Q: The target is a PAS domain-containing protein from an unclassified Trichocoleus. Its sequence is: MMTLQELTTTTDVPVLITDHQGFITFVNSAFQATFGWQSEEILGQPLTVVIPTSYHDSHHLGFARFTLTEQPTIMNHPLRLMAVTQDGREILSEHFITAEQQLGQWMFGAILRPLES

The starting design is a 71-residue minibinder: SKEEKVRKFLHFVLGGLYPGFNDPAFLEMLVREYAKKHGLEEEAEKILEIIKKNDGKYSEISDAIMDLLEQ

Structure prediction before any mutation:
Amino acid sequence: MMTLQELTTTTDVPVLITDHQGFITFVNSAFQATFGWQSEEILGQPLTVVIPTSYHDSHHLGFARFTLTEQPTIMNHPLRLMAVTQDGREILSEHFITAEQQLGQWMFGAILRPLES
Amino acid sequence: SKEEKVRKFLHFVLGGLYPGFNDPAFLEMLVREYAKKHGLEEEAEKILEIIKKNDGKYSEISDAIMDLLEQ
Repeated sequence: MMTLQELTTTTDVPVLITDHQGFITFVNSAFQATFGWQSEEILGQPLTVVIPTSYHDSHHLGFARFTLTEQPTIMNHPLRLMAVTQDGREILSEHFITAEQQLGQWMFGAILRPLES
Repeated sequence: SKEEKVRKFLHFVLGGLYPGFNDPAFLEMLVREYAKKHGLEEEAEKILEIIKKNDGKYSEISDAIMDLLEQ
């Protein structure tokens, strides 16, 4: 299991981090190169810009449930899901997601490893 | 078409698998509500079976749903 600090120093796989509301606060260079975003374009955007629109409704419902219960279930293995580039291409990726409280607020980190080119 | 509705349903299920939300009962409720709203109750039975068989192991559910999308 990786901490958020460890994610910020990771260079060999795409990484993003969000605040408690799901707005992107950090992306590494591998993420920018793989998914085509410049950091100034994506910082402050909701994380949903990197997942297919067809995932958004259920993702929002699940995120709303988390904010009401504050009971994260951290998965210890990756999910095979699509991620979306800046220009709208979908890339099958392993999504490995973690959550960590910092100063009493949840923050979310993700590794988005492409599975195939 | 019916095929397009089913594909949208499967994508809705995939979006519900994010780790902070790993609650099989909640996911089953989302599946049933979506199916009732869109007239997909028969199709939902396959999805619910996948969720139950995997006992909330979301990586296995994700793989099974992705396999259905490839058909």

Where does it sit?

A: It covers a helical stretch of the target from Ser54 to Phe66 and neighboring strands bearing Leu79, Arg80, Leu81 and Ile97. All structures and outcomes here are computed predictions, not laboratory measurements.

Q: The first design puts serine in place of binder Gly15, whose backbone hydrogen-bonds to that of target His59, and leucine in place of Pro19, which rests on target Leu79 and Ile97. What happens?

A: Predicted binding is far weaker, with no reliable pose. Crowding at position 15 or a reshaped loop could be responsible.

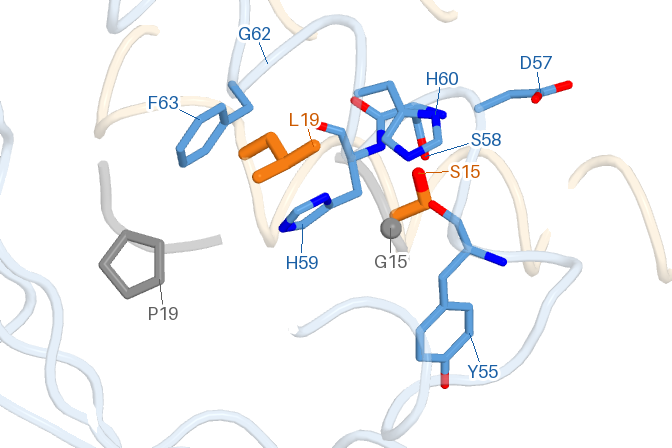
Serine in place of Gly15 and leucine in place of Pro19, overlaid on the earlier pose near target Ser58 and His59, with old side chains gray, new ones orange and target residues blue. Dashes in these pictures mark polar contacts in a single prediction; a bond that most other predictions lack is treated as absent in the text.

Q: What about serine in place of Tyr18, a loop residue lying against target Ile51, His59, Leu81 and Ile97?

A: It comes out far behind in the prediction and cannot be placed confidently. Serine is probably too small and polar for this largely hydrophobic patch.

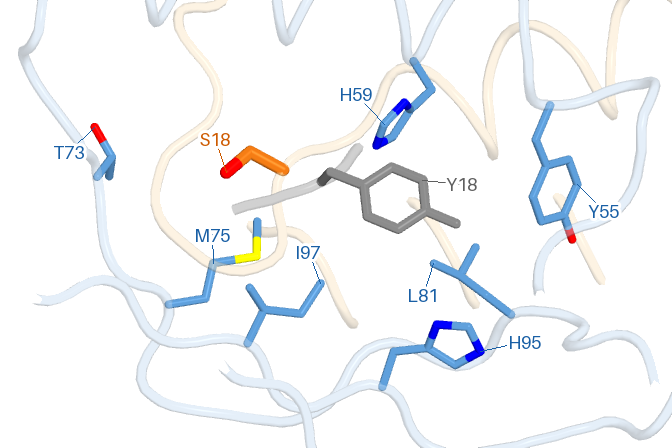
Serine in place of Tyr18, overlaid on the earlier pose near target His59, Leu81 and Ile97.

Q: Suppose that substitution comes with aspartate in place of Pro19, valine in place of Asp23 and threonine in place of Asp67? The original aspartates pair with target Arg65 and Arg80, respectively.

A: Predicted binding is weaker than the starting design's. Ser18 reaches only target Leu81, Asp19 meets His59 and Gly62, and both salt bridges vanish. Any of these changes may contribute.

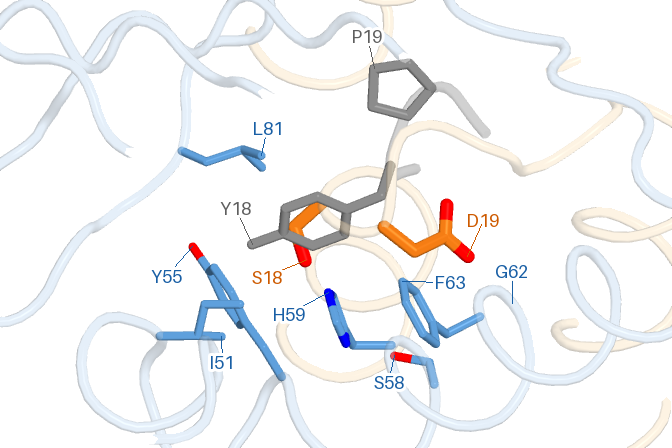
Serine in place of Tyr18 and aspartate in place of Pro19, near target His59, Gly62 and Leu81.

Q: Next come valine in place of Phe12, tyrosine in place of Leu14, methionine in place of Leu17 and glutamate in place of Asp23. On the target, Phe12 touches Asp57, Ser58 and Leu61, Leu14 touches Tyr55 and Leu81, and Leu17 grazes Leu79.

A: This design is far inferior by the score. Its pose is uncertain, so contacts cannot single out a cause.

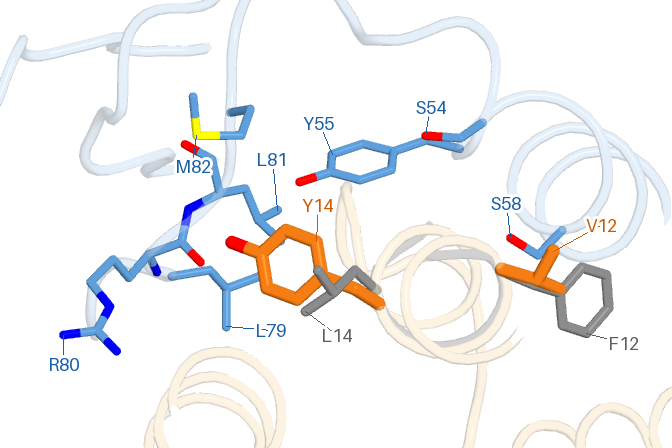
Valine in place of Phe12 and tyrosine in place of Leu14, overlaid on the earlier pose near target Tyr55, Ser58 and Leu81.

Q: And methionine in place of both Leu14 and Tyr18, tyrosine in place of Gly15, and valine in place of Tyr58, which brushes target Leu79?

A: The set is predicted to weaken binding greatly, leaving no dependable pose. One possibility is that a ring at position 15 obstructs the close approach of the backbones.

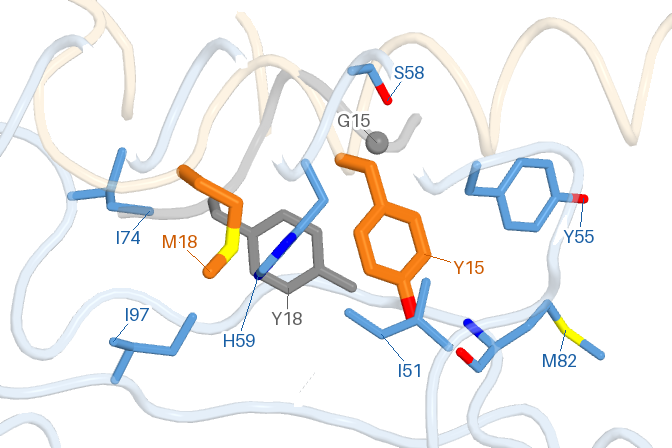
Methionine in place of Tyr18 and tyrosine in place of Gly15, near target Ile51, Tyr55 and His59.

Q: What does tyrosine in place of Phe12 do alone, beside target Asp57, Ser58 and Leu61?

A: Predicted binding is about unchanged, so the starting design remains the incumbent, the best so far. Tyr12 loses target Leu61 but keeps the other contacts, including a backbone hydrogen bond to Ser58. The hydroxyl seems merely tolerated.

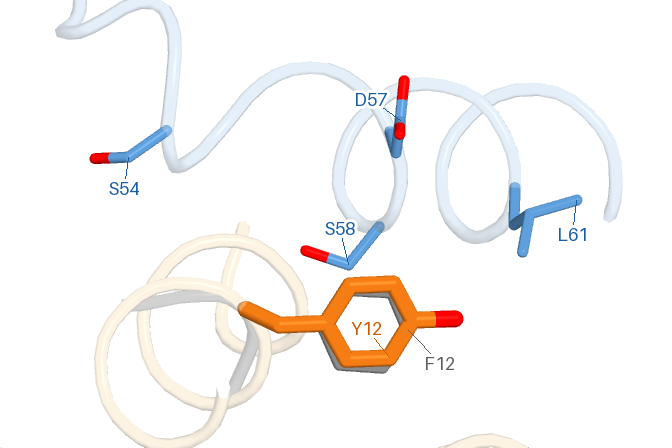
Tyrosine in place of Phe12, near target Asp57, Ser58 and Leu61.

Q: Now that tyrosine joins glutamine in place of Leu14, asparagine in place of Gly20 and glutamate in place of Ala64. Gly20 skims target Phe66 and the loop around Pro72, while Ala64 has no steady partner.

A: This comes out ahead in the prediction and becomes the incumbent. Gln14 keeps leucine's contacts and hydrogen-bonds to target Tyr55. The binder's fourth helix gains packing against target Leu79 and Leu92, and its Glu70 pairs with target Arg80. These additions plausibly help, though no single substitution can be credited.

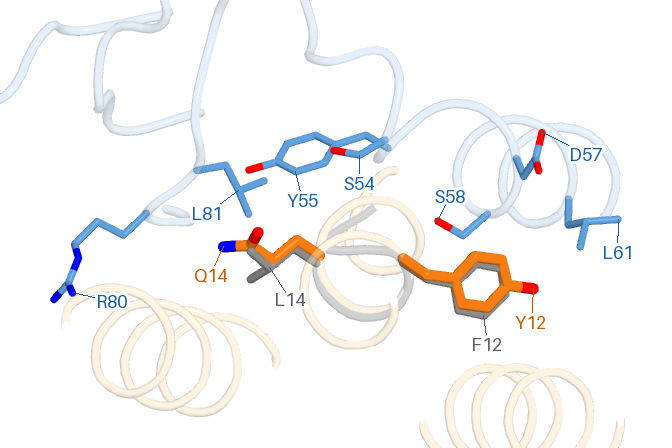
Tyrosine in place of Phe12 and glutamine in place of Leu14, near target Tyr55, Ser58 and Leu81.

Q: How about isoleucine in place of Tyr18 and serine in place of Asp63? Tyr18 now touches target His59, Leu81 and Ile97 and hydrogen-bonds to His95; Asp63 pairs with target Arg80.

A: The pair is predicted to strengthen binding, and both are kept. Ile18 nestles against target Ile51, Tyr55, His59 and Leu81, while Ser63 makes a backbone hydrogen bond to Arg80. Position 18 apparently needs hydrophobic bulk more than a ring, although either substitution could supply the gain.

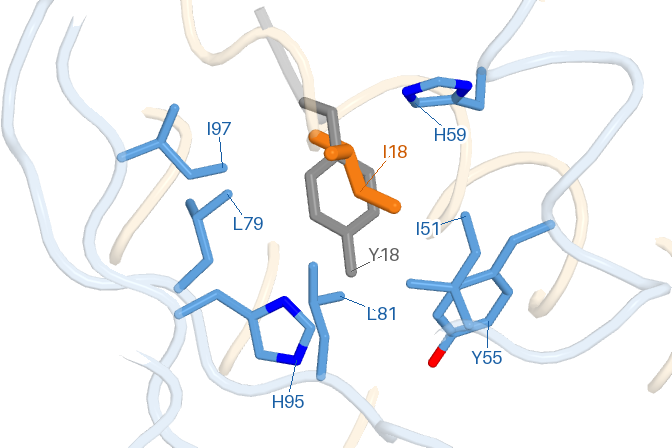
Isoleucine in place of Tyr18, near target Ile51, Tyr55, His59 and Leu81.

Q: What of tyrosine in place of both Gln14, the partner of target Tyr55, and Phe21, which lies on target Phe66 and Ile74?

A: Predicted binding is much weaker, and no clear pose emerges. Tyrosine may be too bulky at position 14, or its hydroxyl unwelcome at 21.

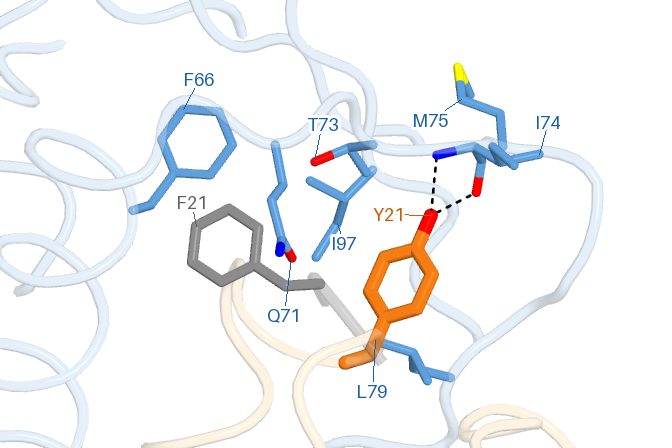
Tyrosine in place of Phe21, near target Phe66 and Ile74.

Q: Another design has tyrosine in place of Gln14, with asparagine in place of Tyr12, methionine in place of Phe21 and isoleucine in place of Asn22, which touches target Met75.

A: It falls far behind in the prediction, without a trustworthy pose. Every design containing Tyr14 fares badly, which casts suspicion on it, but it never appears alone.

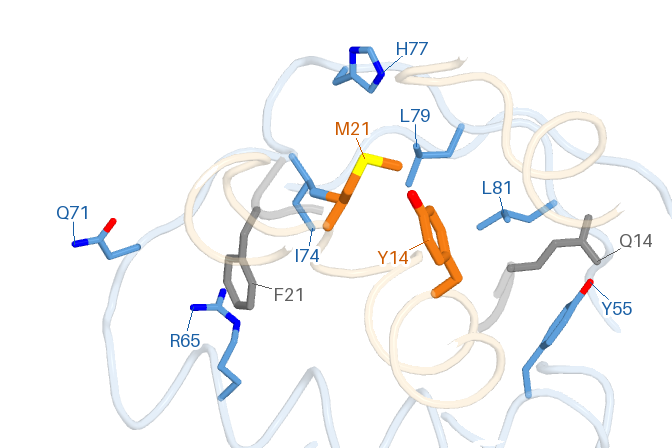
Methionine in place of Phe21 and tyrosine in place of Gln14, near target Tyr55, Ile74 and Leu81.

Q: And arginine in place of His11, which hydrogen-bonds to target Ser54 and leans on Tyr55?

A: This design is predicted to bind more tightly and takes over as incumbent. Arg11 keeps those contacts, adds target Pro52 and forms a salt bridge with Glu90. Its reach and positive charge probably explain the gain.

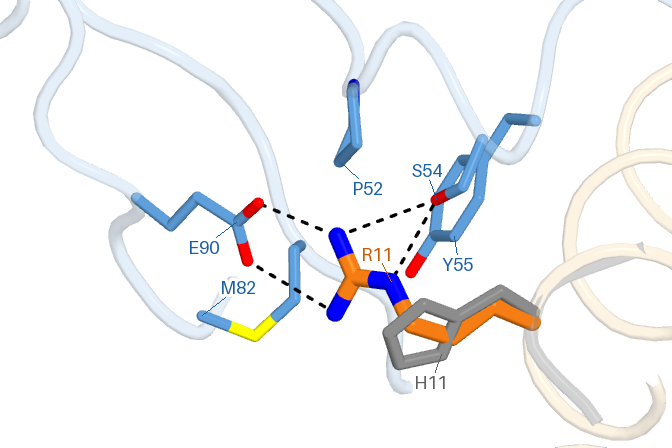
Arginine in place of His11, near target Pro52, Ser54 and Glu90.

Q: What if histidine goes in place of Arg11, with leucine in place of Phe21, currently against target Phe66, Pro72 and Ile74?

A: That is inferior by the score. His11 lacks the bridge to target Glu90, and Leu21 sits against Gly62, Arg65 and Phe66, away from the target loop. Losing arginine likely costs something, so leucine's share is unclear.

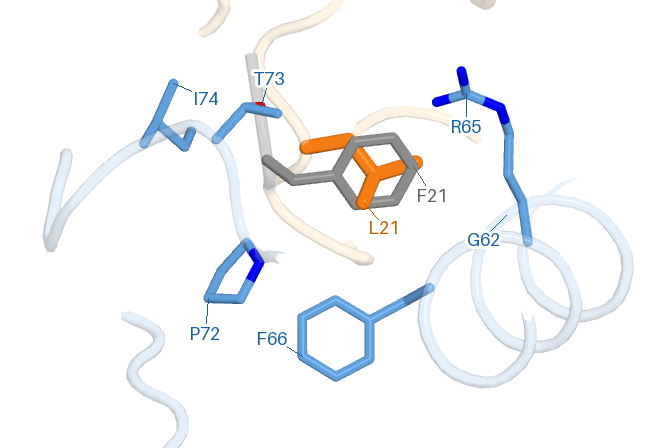
Leucine in place of Phe21, near target Arg65, Phe66 and Ile74.

Q: Consider histidine in place of Gly15, tryptophan in place of Phe26, valine in place of Ser59 and alanine in place of Met66. On the target, Gly15 lies near His59, Phe26 covers Leu61, Gly62 and Arg65, Ser59 skirts His77 through Leu79, and Met66 meets Leu81, Met82 and Leu92.

A: Predicted binding is far weaker, with the placement unresolved. This again fits a shortage of room at position 15, though the other substitutions could matter as much.

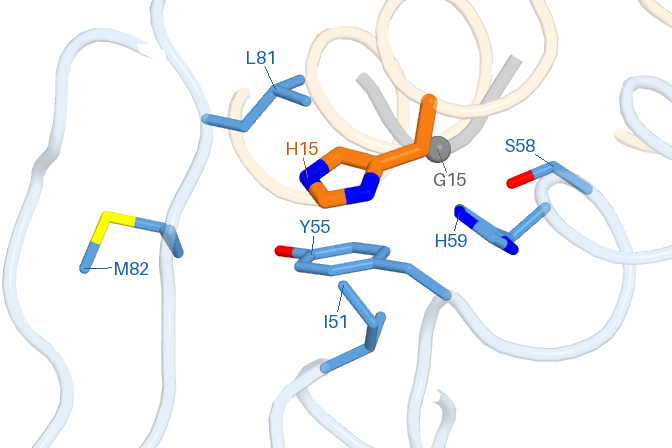
Histidine in place of Gly15, near target Tyr55, Ser58 and His59.

Q: What about isoleucine in place of Gly16, glutamate in place of Leu17, aspartate in place of Phe21 and histidine in place of Asp23? Their target partners include Ser58, through a backbone hydrogen bond, then Leu79 (lightly), Phe66 and Arg65, respectively.

A: The design is predicted to bind far more weakly and has no convincing pose. Placing charges against hydrophobic surfaces is one plausible cause.

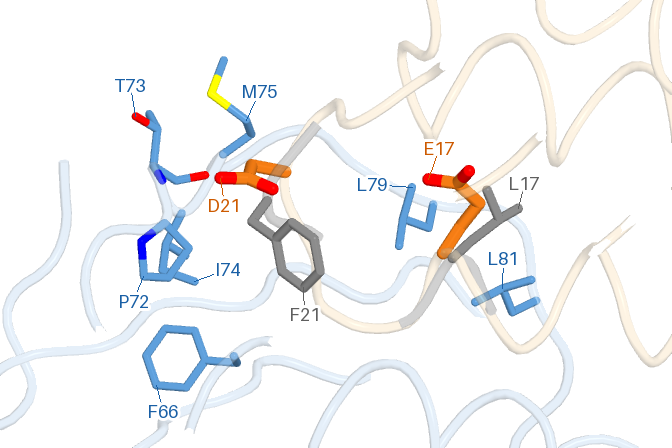
Aspartate in place of Phe21 and glutamate in place of Leu17, overlaid on the earlier pose near target Phe66, Ile74 and Leu79.

Q: Next is alanine in place of both Gln14 and Ser62, isoleucine in place of Asn22 and glutamate in place of Leu30. Gln14 and Ser62 hydrogen-bond to target Tyr55 and the Arg80 backbone; Asn22 and Leu30 touch target Met75 and Leu61.

A: It is far inferior by the score. Both hydrogen bonds disappear, and Ile22 leaves target Met75. Glu30 pairs with target Arg65, but binder Asp23 loses that pairing, so the new bridge probably offers little compensation.

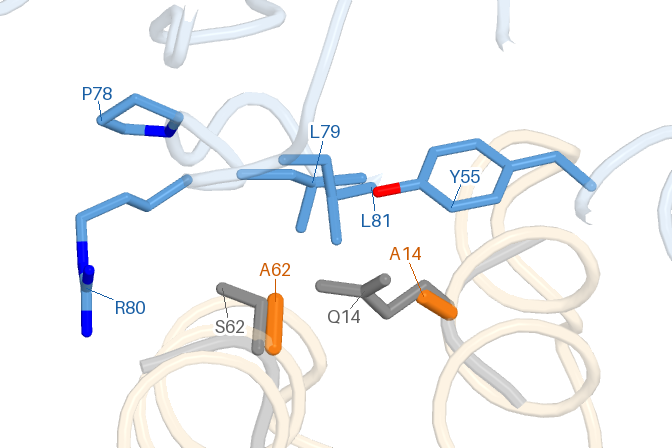
Alanine in place of Gln14 and Ser62, near target Tyr55, Arg80 and Leu81.

Q: And serine in place of Asn54 with aspartate in place of Lys57? Neither binder residue has steady contact with the target.

A: Predicted binding is stronger, and both substitutions carry forward. Binder Asp57 just grazes target His77, while Pro19 trades target Gly62 for Ile74. These contacts do not clearly explain the gain.

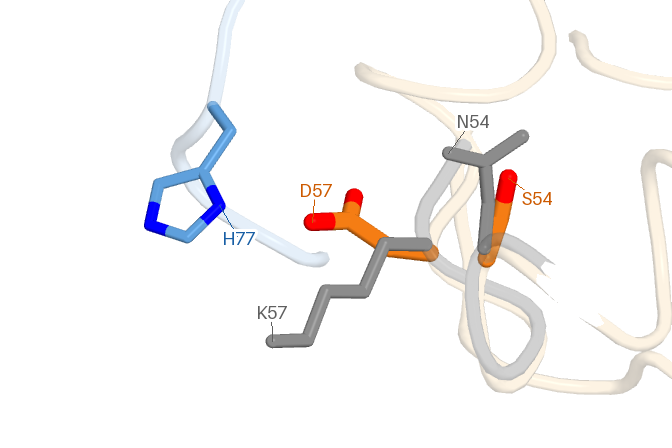
Serine in place of Asn54 and aspartate in place of Lys57, shown with target His77.

Q: How does lysine in place of Arg11, the partner of target Glu90, fare with leucine in place of Phe21, now on target Arg65, Phe66 and Ile74?

A: The design comes out behind in the prediction. Lys11 makes neither the bridge to target Glu90 nor the hydrogen bond to Ser54, and Leu21 misses Ile74. Preserving charge and hydrophobicity seems insufficient, though the two effects cannot be separated.

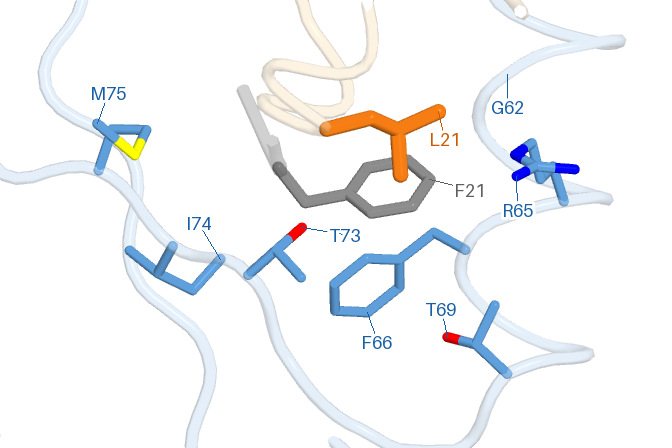
Leucine in place of Phe21, beside target Arg65, Phe66 and Ile74.

Q: What about glutamate in place of Met66, which lies across target Arg80, Leu81, Met82 and Leu92?

A: It is predicted to weaken binding. Glu66 retains only target Leu92, suggesting that this surface prefers a hydrophobic side chain despite the nearby arginine.

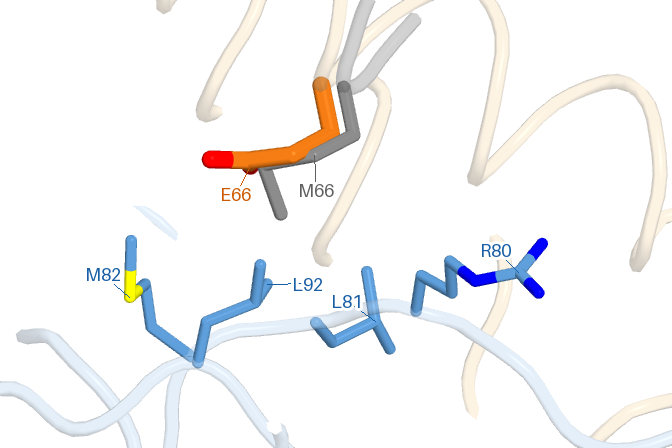
Glutamate in place of Met66, near target Arg80, Leu81, Met82 and Leu92.

Q: Which design is best overall?

A: The incumbent carrying Arg11, Tyr12, Gln14, Ile18, Asn20, Ser54, Asp57, Ser63 and Glu64. Its interface is confidently modelled, and its predicted binding is far stronger than the starting design's.

Its sequence is: SKEEKVRKFLRYVQGGLIPNFNDPAFLEMLVREYAKKHGLEEEAEKILEIIKKSDGDYSEISSEIMDLLEQ

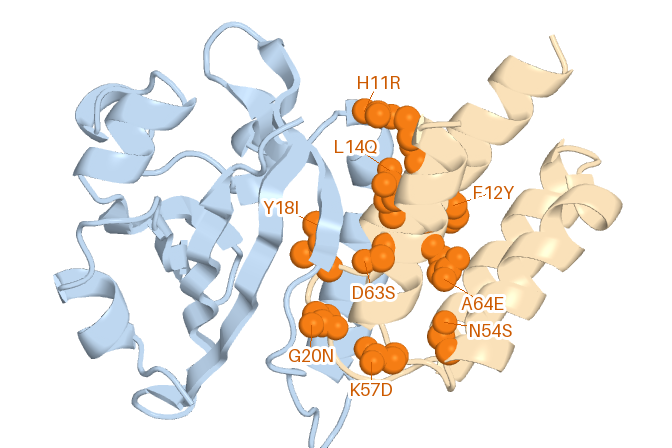
The final complex, with the target pale blue, the binder pale orange and side chains that differ from the start as orange spheres.

Q: So what does this target want from a binder?

A: Along the binder's first helix, the predictions favor arginine at 11 to reach target Ser54 and Glu90, and phenylalanine or tyrosine at 12. Less directly, they support glutamine at 14 for target Tyr55, and glycines at 15 and 16 for backbone bonds to His59 and Ser58.

In the following loop, they favor hydrophobic bulk at 18 against target Ile51 and Leu81, with Pro19 and Phe21 against target Phe66 and Ile74. The best design also hydrogen-bonds Asn20 to the target backbone at Met75 and His77, and sets Asp23 and Phe26 against target Arg65. On the fourth helix, the favored arrangement has methionine at 66 on the target's strands, with Ser62, Asp67 and Glu70 engaging target Arg80.

The clearest things to avoid are serine at 18 and glutamate at 66. The predictions also disfavor tyrosine at 14 and replacements for Gly15 or Phe21, though that evidence comes only from combined substitutions.